Substitutions in an antibody Fv against a Phycisphaerae N-acetyltransferase domain

The starting design was an antibody Fv modelled against an N-acetyltransferase domain-containing protein from Phycisphaerae. All structures and outcomes here were computed, and no affinity was measured.

Target: MKPIVVTAEDCYALRSTVLRPNQPKENWTFDTDSDKRALHMALQDDNDDIVAVVSILPETHVDCEGCPWRLRSMAVREDLHGDGLGSMLITAVLGKLNEGVWCTARKHVEGFYLKHGFNTVGKEFMMNNMPHVRMMKLFTPSQNDDA

Starting design: VH: DVQLQESGPSLVKPSQTLSLTCSVTGDSITSDNWSWIRKFPGNRLEYMGYVVFLGFTVYNPSLKSRISITRDTSKNQYYLDLNSVTTEDTATYYCANKDGEYWGQGTLVTVSA VL: DIVLTQSPATLSVTPGNSVSLSCRASQSISSKLHWYQQKSHESPRLLIKAASERVSGIPSRFSGSGSGTDFTLSINSVETEDFGMYFCQQSYSYPLTFGGGTKLEIK

Predicted structure:
Amino acid sequence: MKPIVVTAEDCYALRSTVLRPNQPKENWTFDTDSDKRALHMALQDDNDDIVAVVSILPETHVDCEGCPWRLRSMAVREDLHGDGLGSMLITAVLGKLNEGVWCTARKHVEGFYLKHGFNTVGKEFMMNNMPHVRMMKLFTPSQNDDA
Amino acid sequence: DVQLQESGPSLVKPSQTLSLTCSVTGDSITSDNWSWIRKFPGNRLEYMGYVVFLGFTVYNPSLKSRISITRDTSKNQYYLDLNSVTTEDTATYYCANKDGEYWGQGTLVTVSA
Amino acid sequence: DIVLTQSPATLSVTPGNSVSLSCRASQSISSKLHWYQQKSHESPRLLIKAASERVSGIPSRFSGSGSGTDFTLSINSVETEDFGMYFCQQSYSYPLTFGGGTKLEIK
């Protein structure tokens, strides 16, 4: 599988079924989805079915200085969890960023983001009756690509 | 006042690579997504592909093995390479931003022996 | 690939009359349909985005409507400068595709 750029609409099924089951569309679609600087990426299987998605959106957070990008709605089809698909997507995206990125993650997946170079910002908080953490990764310009 | 201008050869021989440049002024190419679109004789338009603001590319599957879109952010330019051309690739080639707000003037490329 | 079918292929109209141009998608594309005008020897010009949103600077005689599979571009009181080709384009799914075009010509 190779990461590909997709539309926001291509991400809807996994956002709905994996992240926000039984919720109305406004809870898993975002105003920034159609921004010029929105990036939506996916993995496809051999049947061209989308099996994993992630979005990078031009959103800031006051506690995440230097991070003009939000990583949002990382979702992998449930029968494919543990096969490294989330790592494949996030690695492809992080390799192209030239500025910092932040996310709000459920506490139980904090370790995934730590493994990919994010750091926790501030203390955990409750959202939707689940613990969450804010996390960020600053850009380190030691790369010599796209200069 | 974003402006785009295509440049490159007007005549290419079959089996060669068609190479075009789009020069962008009035904005940074890292602030938008940039496309190549062509118009065939008979007024059919084809969306060939584009490069997103972070450098990923999207290609029309009909061209995927032959097309490459690249950019040089220091020159504020992006490029089309179309390999192994045939006479069926004769068209007017346009650069444009992905959302179609700004277009170059178009350049006719004829593929002929 | 999403196929956009435009009809009619050619539309002849006397200036001052109104016309409607049709674009039909092979599957639902929500409102991700855009309309372009292309006059002879010019580049395409975006008129309407997202089915109904007129682009800044486009005259109010142009309007778009529709959702799902059936879309319409309306030109109220056609002016001589409006003659040319009209294309619809979808951004719902890759590859992005254009319709075959409608030629608007003087009757």
């Amino acid at each position: 599988m190779k990461p590909i750029v997709v539309t926001a609409e291509d991400c809807y099924a996994l956002r709905s079924t994996v992240l926000r089951p039984n919720q109305p569309k406004e809870n898993w679609t975002f105003d920034t989805d159609s921004d010029k600087r929105a990036l939506h990426m996916a993995l496809q299987d051999d049947n061209d079915d989308i099996v994993a998605v992630v979005s990078i959106l031009p959103e800031t957070h006051v506690d995440c200085e230097g991070c003009p990008w939000r990583l949002r709605s990382m979702a992998v089809r449930e029968d494919l969890h543990g096969d490294g698909l989330g790592s494949m997507l996030i690695t492809a995206v992080l390799g192209k960023l030239n500025e910092g990125v932040w996310c709000t993650a459920r506490k139980h997946v904090e370790g995934f983001y730590l493994k990919h170079g994010f750091n926790t910002v501030g203390k955990e908080f409750m959202m939707n009756n689940m613990p969450h953490v804010r996390m960020m990764k600053l850009f380190t310009p030691s790369q010599n690509d796209d200069a | 006042d974003v402006q785009l201008q295509e440049s490159g050869p007007s005549l290419v021989k079959p089996s060669q690579t068609l190479s075009l440049t789009c020069s962008v002024t009035g904005d940074s190419i890292t602030s938008d997504n940039w496309s190549w679109i062509r118009k065939f004789p008979g007024n059919r338009l084809e969306y060939m592909g584009y490069v997103v603001f972070l450098g990923f590319t999207v290609y029309n599957p009909s061209l995927k093995s032959r097309i490459s879109i690249t950019r040089d952010t220091s020159k504020n330019q992006y490029y089309l390479d179309l390999n192994s051309v045939t006479t069926e690739d004769t068209a007017t080639y346009y650069c444009a931003n992905k959302d179609g707000e700004y277009w170059g003037q178009g350049t006719l490329v004829t593929v002929s022996a | 690939d999403i196929v956009l079918t435009q009809s009619p292929a050619t539309l002849s109209v006397t200036p001052g009359n109104s016309v409607s141009l049709s674009c039909r998608a092979s599957q639902s594309i929500s409102s991700k349909l855009h309309w372009y005008q292309q006059k002879s020897h010019e580049s395409p010009r975006l008129l309407i985005k997202a089915a109904s949103e007129r682009v800044s600077g486009i005259p109010s005689r142009f309007s778009g409507s529709g959702s799902g599979t059936d879309f319409t571009l309306s030109i109220n009181s056609v002016e001589t400068e409006d003659f040319g080709m009209y294309f619809c384009q979808q951004s719902y799914s890759y590859p992005l595709t254009f319709g075959g075009g409608t030629k608007l010509e003087i009757k």

HC and LC mark the binder's heavy and light chains, each numbered sequentially; unprefixed residues belong to the target.

HC Asp32, Asp99 and Glu101 formed salt bridges with the loop residue Lys36, whose backbone hydrogen-bonded to HC Asn33. In CDR-H2, HC Phe53 lay against Arg37, Leu39 and Trp69, and HC Phe56 against Val5, Leu39, Met41 and Lys96. LC Lys32 paired with Glu9, while LC Tyr92 and Tyr94 ran alongside Val5 to Glu9.

Round 1. Under HC L54M/D99Y, predicted affinity fell sharply. HC Leu54 had only grazed Leu39, Lys96 and Leu97, whereas HC Asp99 in CDR-H3 had paired with Lys36. Removing that charge may have hurt, but the variant had no reliable pose to show it.

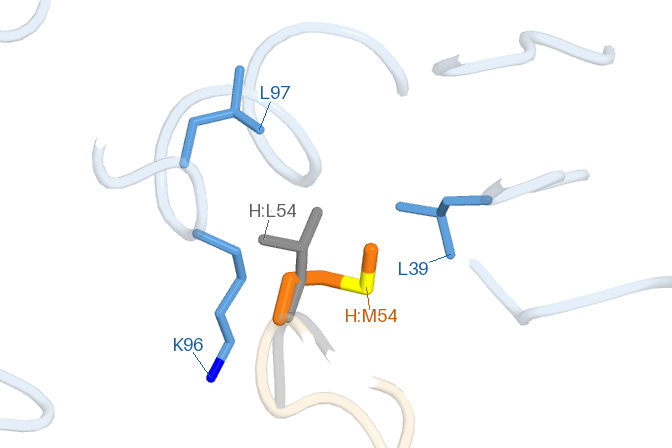
HC L54M overlaid on the earlier pose near Leu39, Lys96 and Leu97, with the old side chain gray, the new one orange and target residues blue. Each close-up shows one of several predicted models, with close polar atoms joined by dashes; some don't hold up in repeat predictions, and the text doesn't count them.

Round 2. The modelled interaction of HC F53W/N97Q lost strength against the working design. HC Trp53 hydrogen-bonded to the Arg37 backbone and still met Trp69, but gave up Leu39, suggesting that the larger ring fitted less well. HC Gln97 lost a faint Lys36 contact, and the HC Asp99 salt bridge also disappeared.

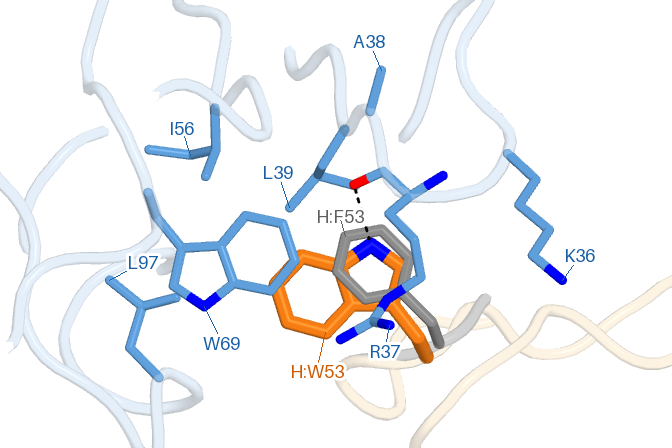
HC F53W with Arg37, Leu39 and Trp69.

Round 3. Relative to the working design, HC F53L/LC Y94W made the predicted interaction much weaker. No dependable pose emerged. Leucine may have covered too little of Arg37, Leu39 and Trp69, or tryptophan may have crowded Val5 to Thr7 beside CDR-L3.

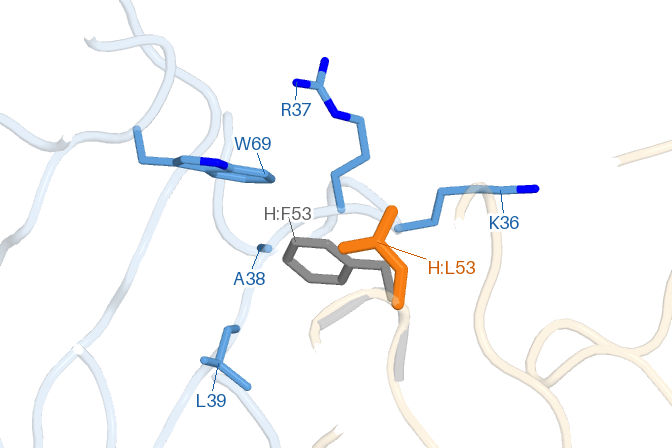
HC F53L with Arg37, Leu39 and Trp69.

Round 4. With HC L54Q/F56Q, expected affinity dropped steeply. The complex could not be modelled with confidence. Both substitutions put polar amides where hydrophobic side chains had faced Leu39 and its neighbours, plausibly a poor trade on this largely nonpolar patch.

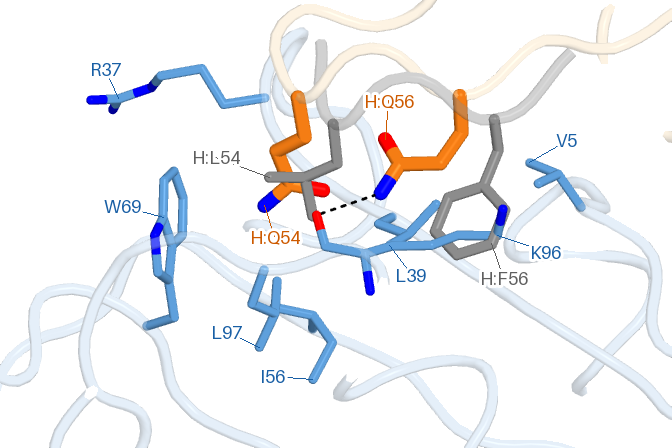
HC L54Q/F56Q with Val5, Leu39, Lys96 and Leu97.

Round 5. The HC K98A/LC Y94L variant roughly kept the working design's predicted strength and was not adopted. HC position 98 made no lasting contact either way. LC Leu94 held Val6 and Thr7 but released Val5, which HC Val52 picked up. LC Lys32 gained a hydrogen bond to Ser34 while the HC Asp99 salt bridge was lost, so gains and losses may have cancelled.

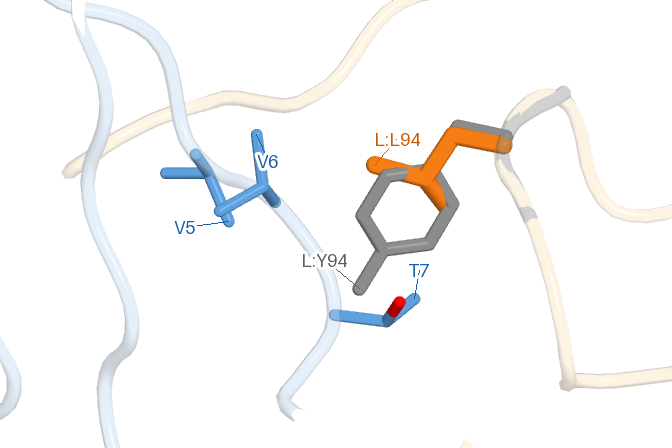
LC Y94L with Val5, Val6 and Thr7.

Round 6. Compared with the working design, HC L54V/LC K32I weakened predicted binding. HC Val54 stayed marginal, as leucine had been. In CDR-L1, LC Ile32 could not form a salt bridge and scarcely reached Glu9, making the lost charge pair the likelier cause.

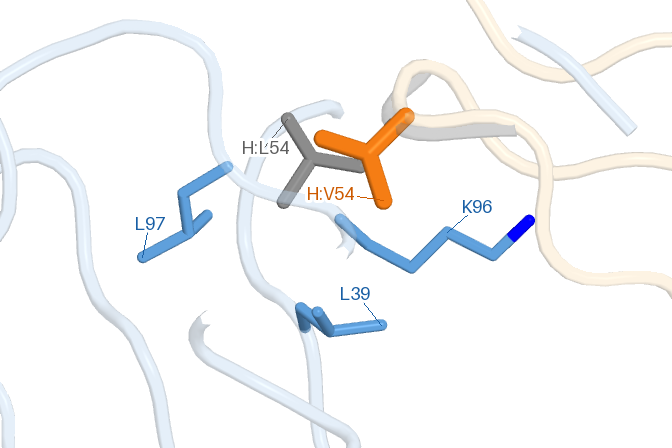
HC L54V with Leu39, Lys96 and Leu97.

Round 7. Under HC L54W/LC Y92E, computed affinity went far down. HC Trp54 added packing against Leu39, Ile56, Trp69 and Leu97 and a hydrogen bond to the Arg37 backbone. LC Glu92 kept its backbone hydrogen bond to Thr7 but brought a negative charge close to Glu9. Repulsion may have outweighed the added contacts, though the tryptophan could also have been a strained fit.

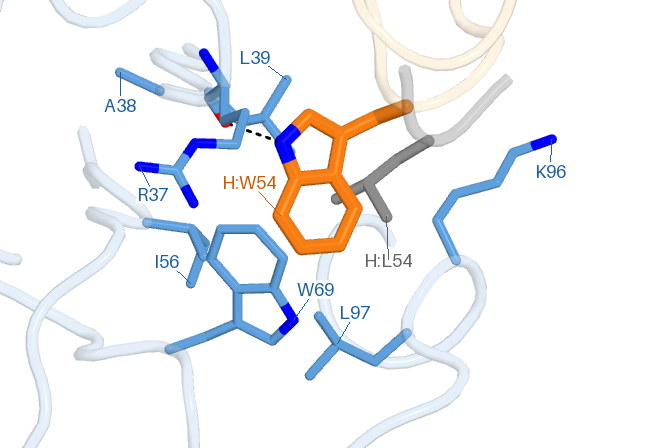
HC L54W with Arg37, Leu39, Ile56, Trp69 and Leu97.

Round 8. The predicted interaction of HC F56S/LC Y92F lost much of the working design's strength. No credible pose remained. The LC substitution removed only a hydroxyl, whereas HC Ser56 removed the ring covering Val5, Leu39, Met41 and Lys96. As in round 4, a polar residue at HC position 56 was the main suspect.

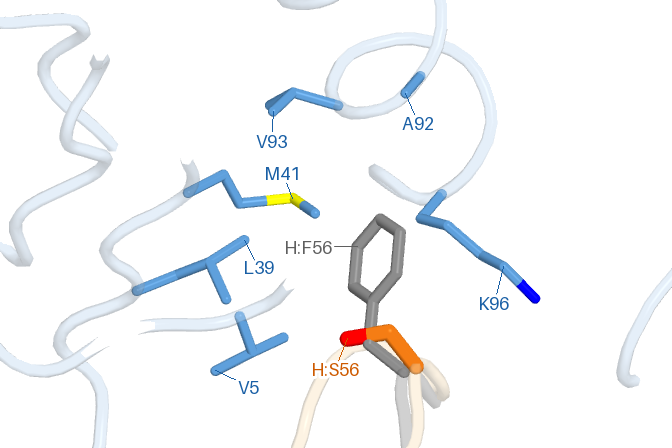
HC F56S overlaid on the earlier pose near Val5, Leu39, Met41 and Lys96.

Round 9. Relative to the working design, HC E101Y/LC S93T made the modelled interaction weaker. LC Thr93 turned a slight contact into a hydrogen bond with Asp10. HC Tyr101, however, left Lys36, which also lost its HC Asp99 salt bridge and HC Asp32 packing. Loosening this acidic cluster probably cost more than the new bond supplied.

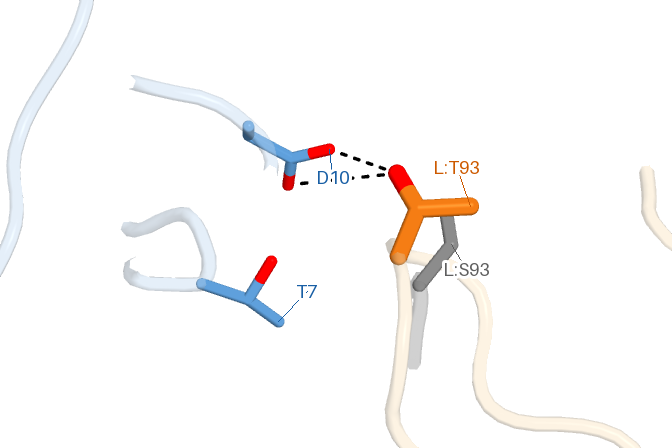
LC S93T with Thr7 and Asp10.

Round 10. Under HC S31N/F56L, predicted affinity rose, and the variant became the working design. In CDR-H1, HC Asn31 brushed Lys36 and Arg37 as serine had. HC Leu56 retained all four of phenylalanine's partners, showing that this patch did not require a ring. The unchanged contacts did not explain the gain.

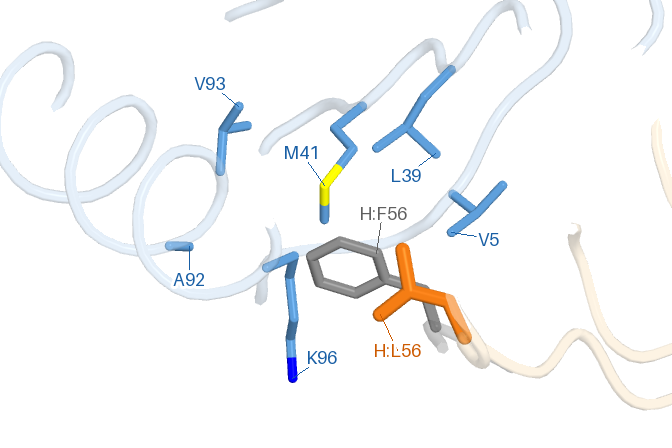
HC F56L with Val5, Leu39, Met41 and Lys96.

Round 11. The HC V52T/LC S93H variant gained predicted strength over the working design and replaced it. HC Thr52 stayed at the edge of Val5. LC His93 hydrogen-bonded to Asp10, as serine by then also did. Histidine may have met the carboxylate at a better angle, but neither substitution was tested alone.

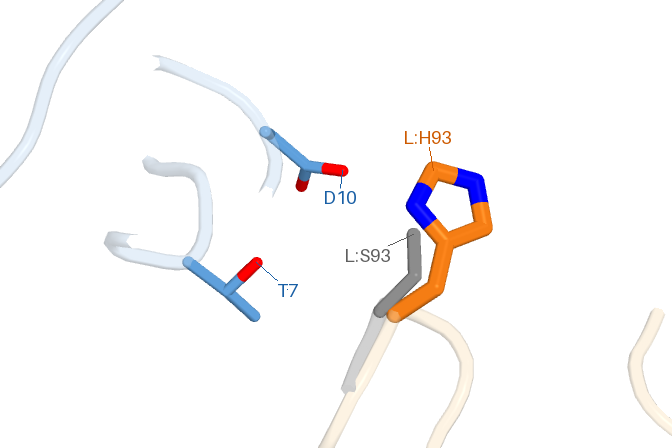
LC S93H with Thr7 and Asp10.

Round 12. Against the working design, HC L56Y/LC K32P made expected binding far weaker. HC Tyr56 kept leucine's contacts and added hydrogen bonds to the Ala92 and Val93 backbone. LC Pro32 still touched Glu9 but lacked the salt bridge. That loss echoed round 6, although proline's rigidity or a buried tyrosine hydroxyl could also have contributed.

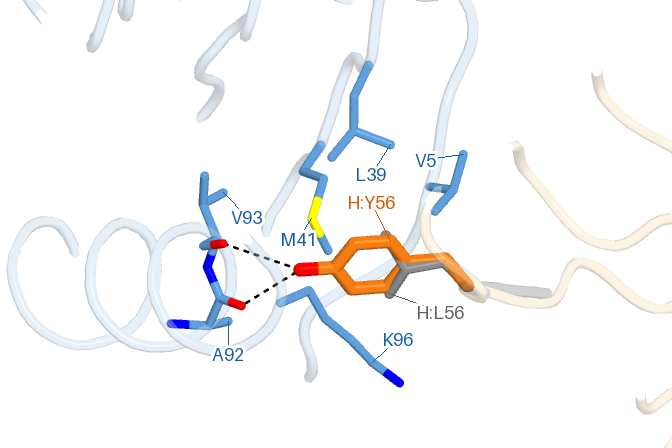
HC L56Y with Val5, Leu39, Met41, Ala92, Val93 and Lys96.

Round 13. With HC L54M/LC Y92N, modelled affinity declined. HC Met54 settled against Trp69 and Leu97, and the surviving pose hinted that HC D99Y had been the greater problem in round 1. LC Asn92 kept the Thr7 backbone bond and Glu9 contact, perhaps with less surface than tyrosine. The contacts gave no clear cause.

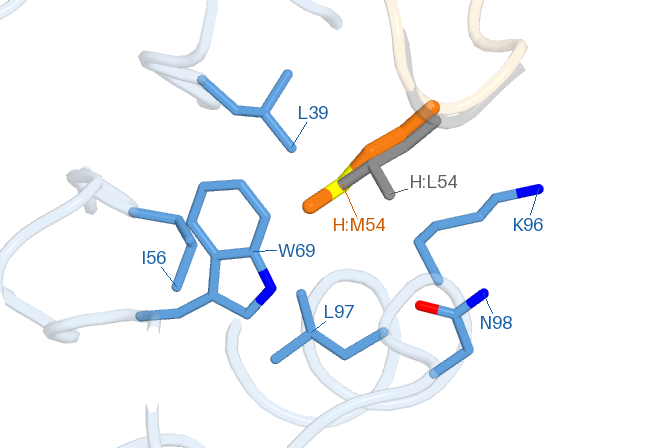
HC L54M with Leu39, Trp69 and Leu97.

Round 14. The computed interaction of HC T30S/F53I lost strength against the working design. HC Ser30 dropped a faint Arg37 contact. HC Ile53 met Lys36 and Arg37 but abandoned Ala38, Leu39 and Trp69, although HC Leu54 moved onto Leu39. With rounds 2 and 3, this suggested that the site suited a flat ring of phenylalanine's size.

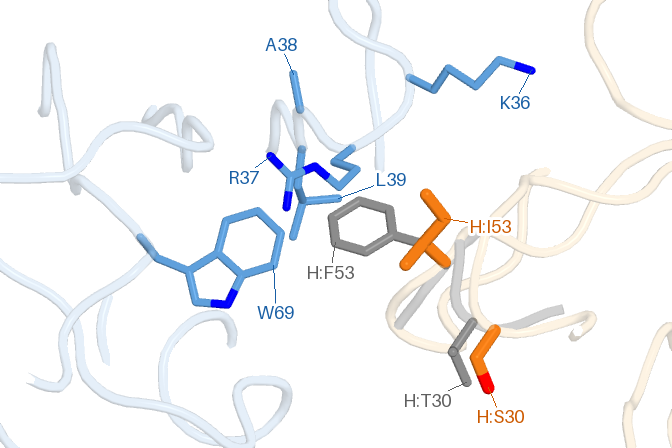
HC T30S/F53I with Lys36, Arg37, Ala38, Leu39 and Trp69.

Round 15. Relative to the working design, HC T52V/LC Y94P weakened the predicted interaction. The restored HC Val52 remained peripheral. LC Pro94 kept Thr7 but lost Val5 and Val6, while LC His93 gained packing against Asp10. Proline may have constrained CDR-L3 unfavorably, or the reversion may have undone part of the round 11 gain.

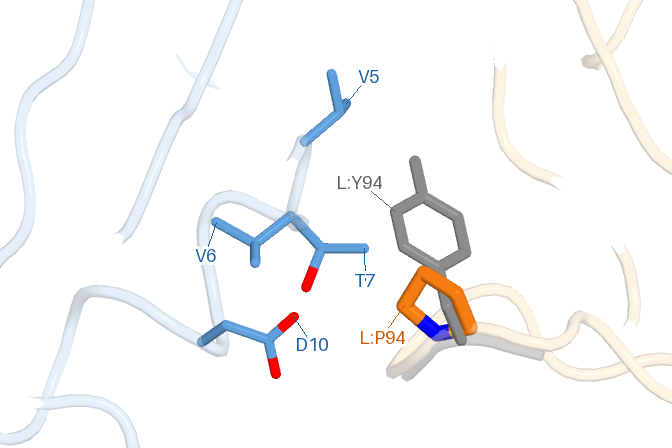
LC Y94P with Val5, Val6, Thr7 and Asp10.

Round 16. Under LC Y94F/L96F, predicted affinity went up, and both substitutions were kept. LC Phe94 made no persistent contact, so tyrosine's packing along Val5 to Thr7 proved dispensable here. LC Phe96 reached Thr7, which leucine had not, possibly filling a gap beside that loop.

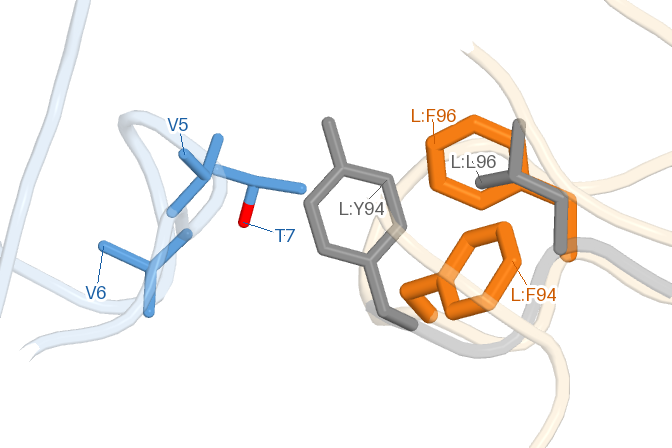
LC Y94F/L96F with Val5, Val6 and Thr7.

The best design carried HC S31N/V52T/F56L and LC S93H/Y94F/L96F. It had a confidently modelled interface and was predicted to bind far more strongly than the start.

Final design: VH: DVQLQESGPSLVKPSQTLSLTCSVTGDSITNDNWSWIRKFPGNRLEYMGYVTFLGLTVYNPSLKSRISITRDTSKNQYYLDLNSVTTEDTATYYCANKDGEYWGQGTLVTVSA VL: DIVLTQSPATLSVTPGNSVSLSCRASQSISSKLHWYQQKSHESPRLLIKAASERVSGIPSRFSGSGSGTDFTLSINSVETEDFGMYFCQQSYHFPFTFGGGTKLEIK

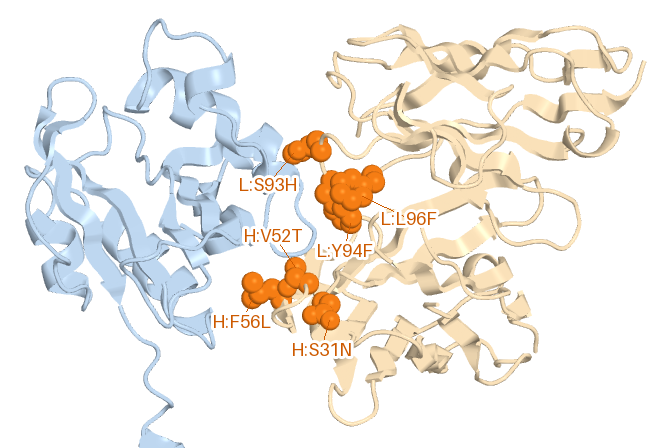
The whole final complex, with the target pale blue, the binder pale orange and side chains that differ from the start as orange spheres.

The predictions favored a hydrophobic CDR-H2 supported by complementary charges. HC position 53 did best as phenylalanine, against Arg37 to Leu39 and Trp69, and HC position 56 as leucine, against Val5, Leu39 and Lys96. Lys36 was best served by HC Asp32, Asp99 and Glu101 together, with HC Asn33 holding its backbone, although round 5 tolerated losing one bridge. The acidic Glu9 and Asp10 suited a positive charge at LC position 32 and a hydrogen-bond donor at LC position 93. Thr7 paired with the LC Tyr92 backbone and the LC Phe96 ring.

The models argued against polar residues at HC position 56, resizing HC Phe53, removing charges that pair with Lys36 or Glu9, placing an acid beside Glu9, and proline at LC position 32 or 94. No variant replacing HC Leu54 improved, even with added contacts. Because substitutions always came in pairs, these preferences remained inferences about individual positions.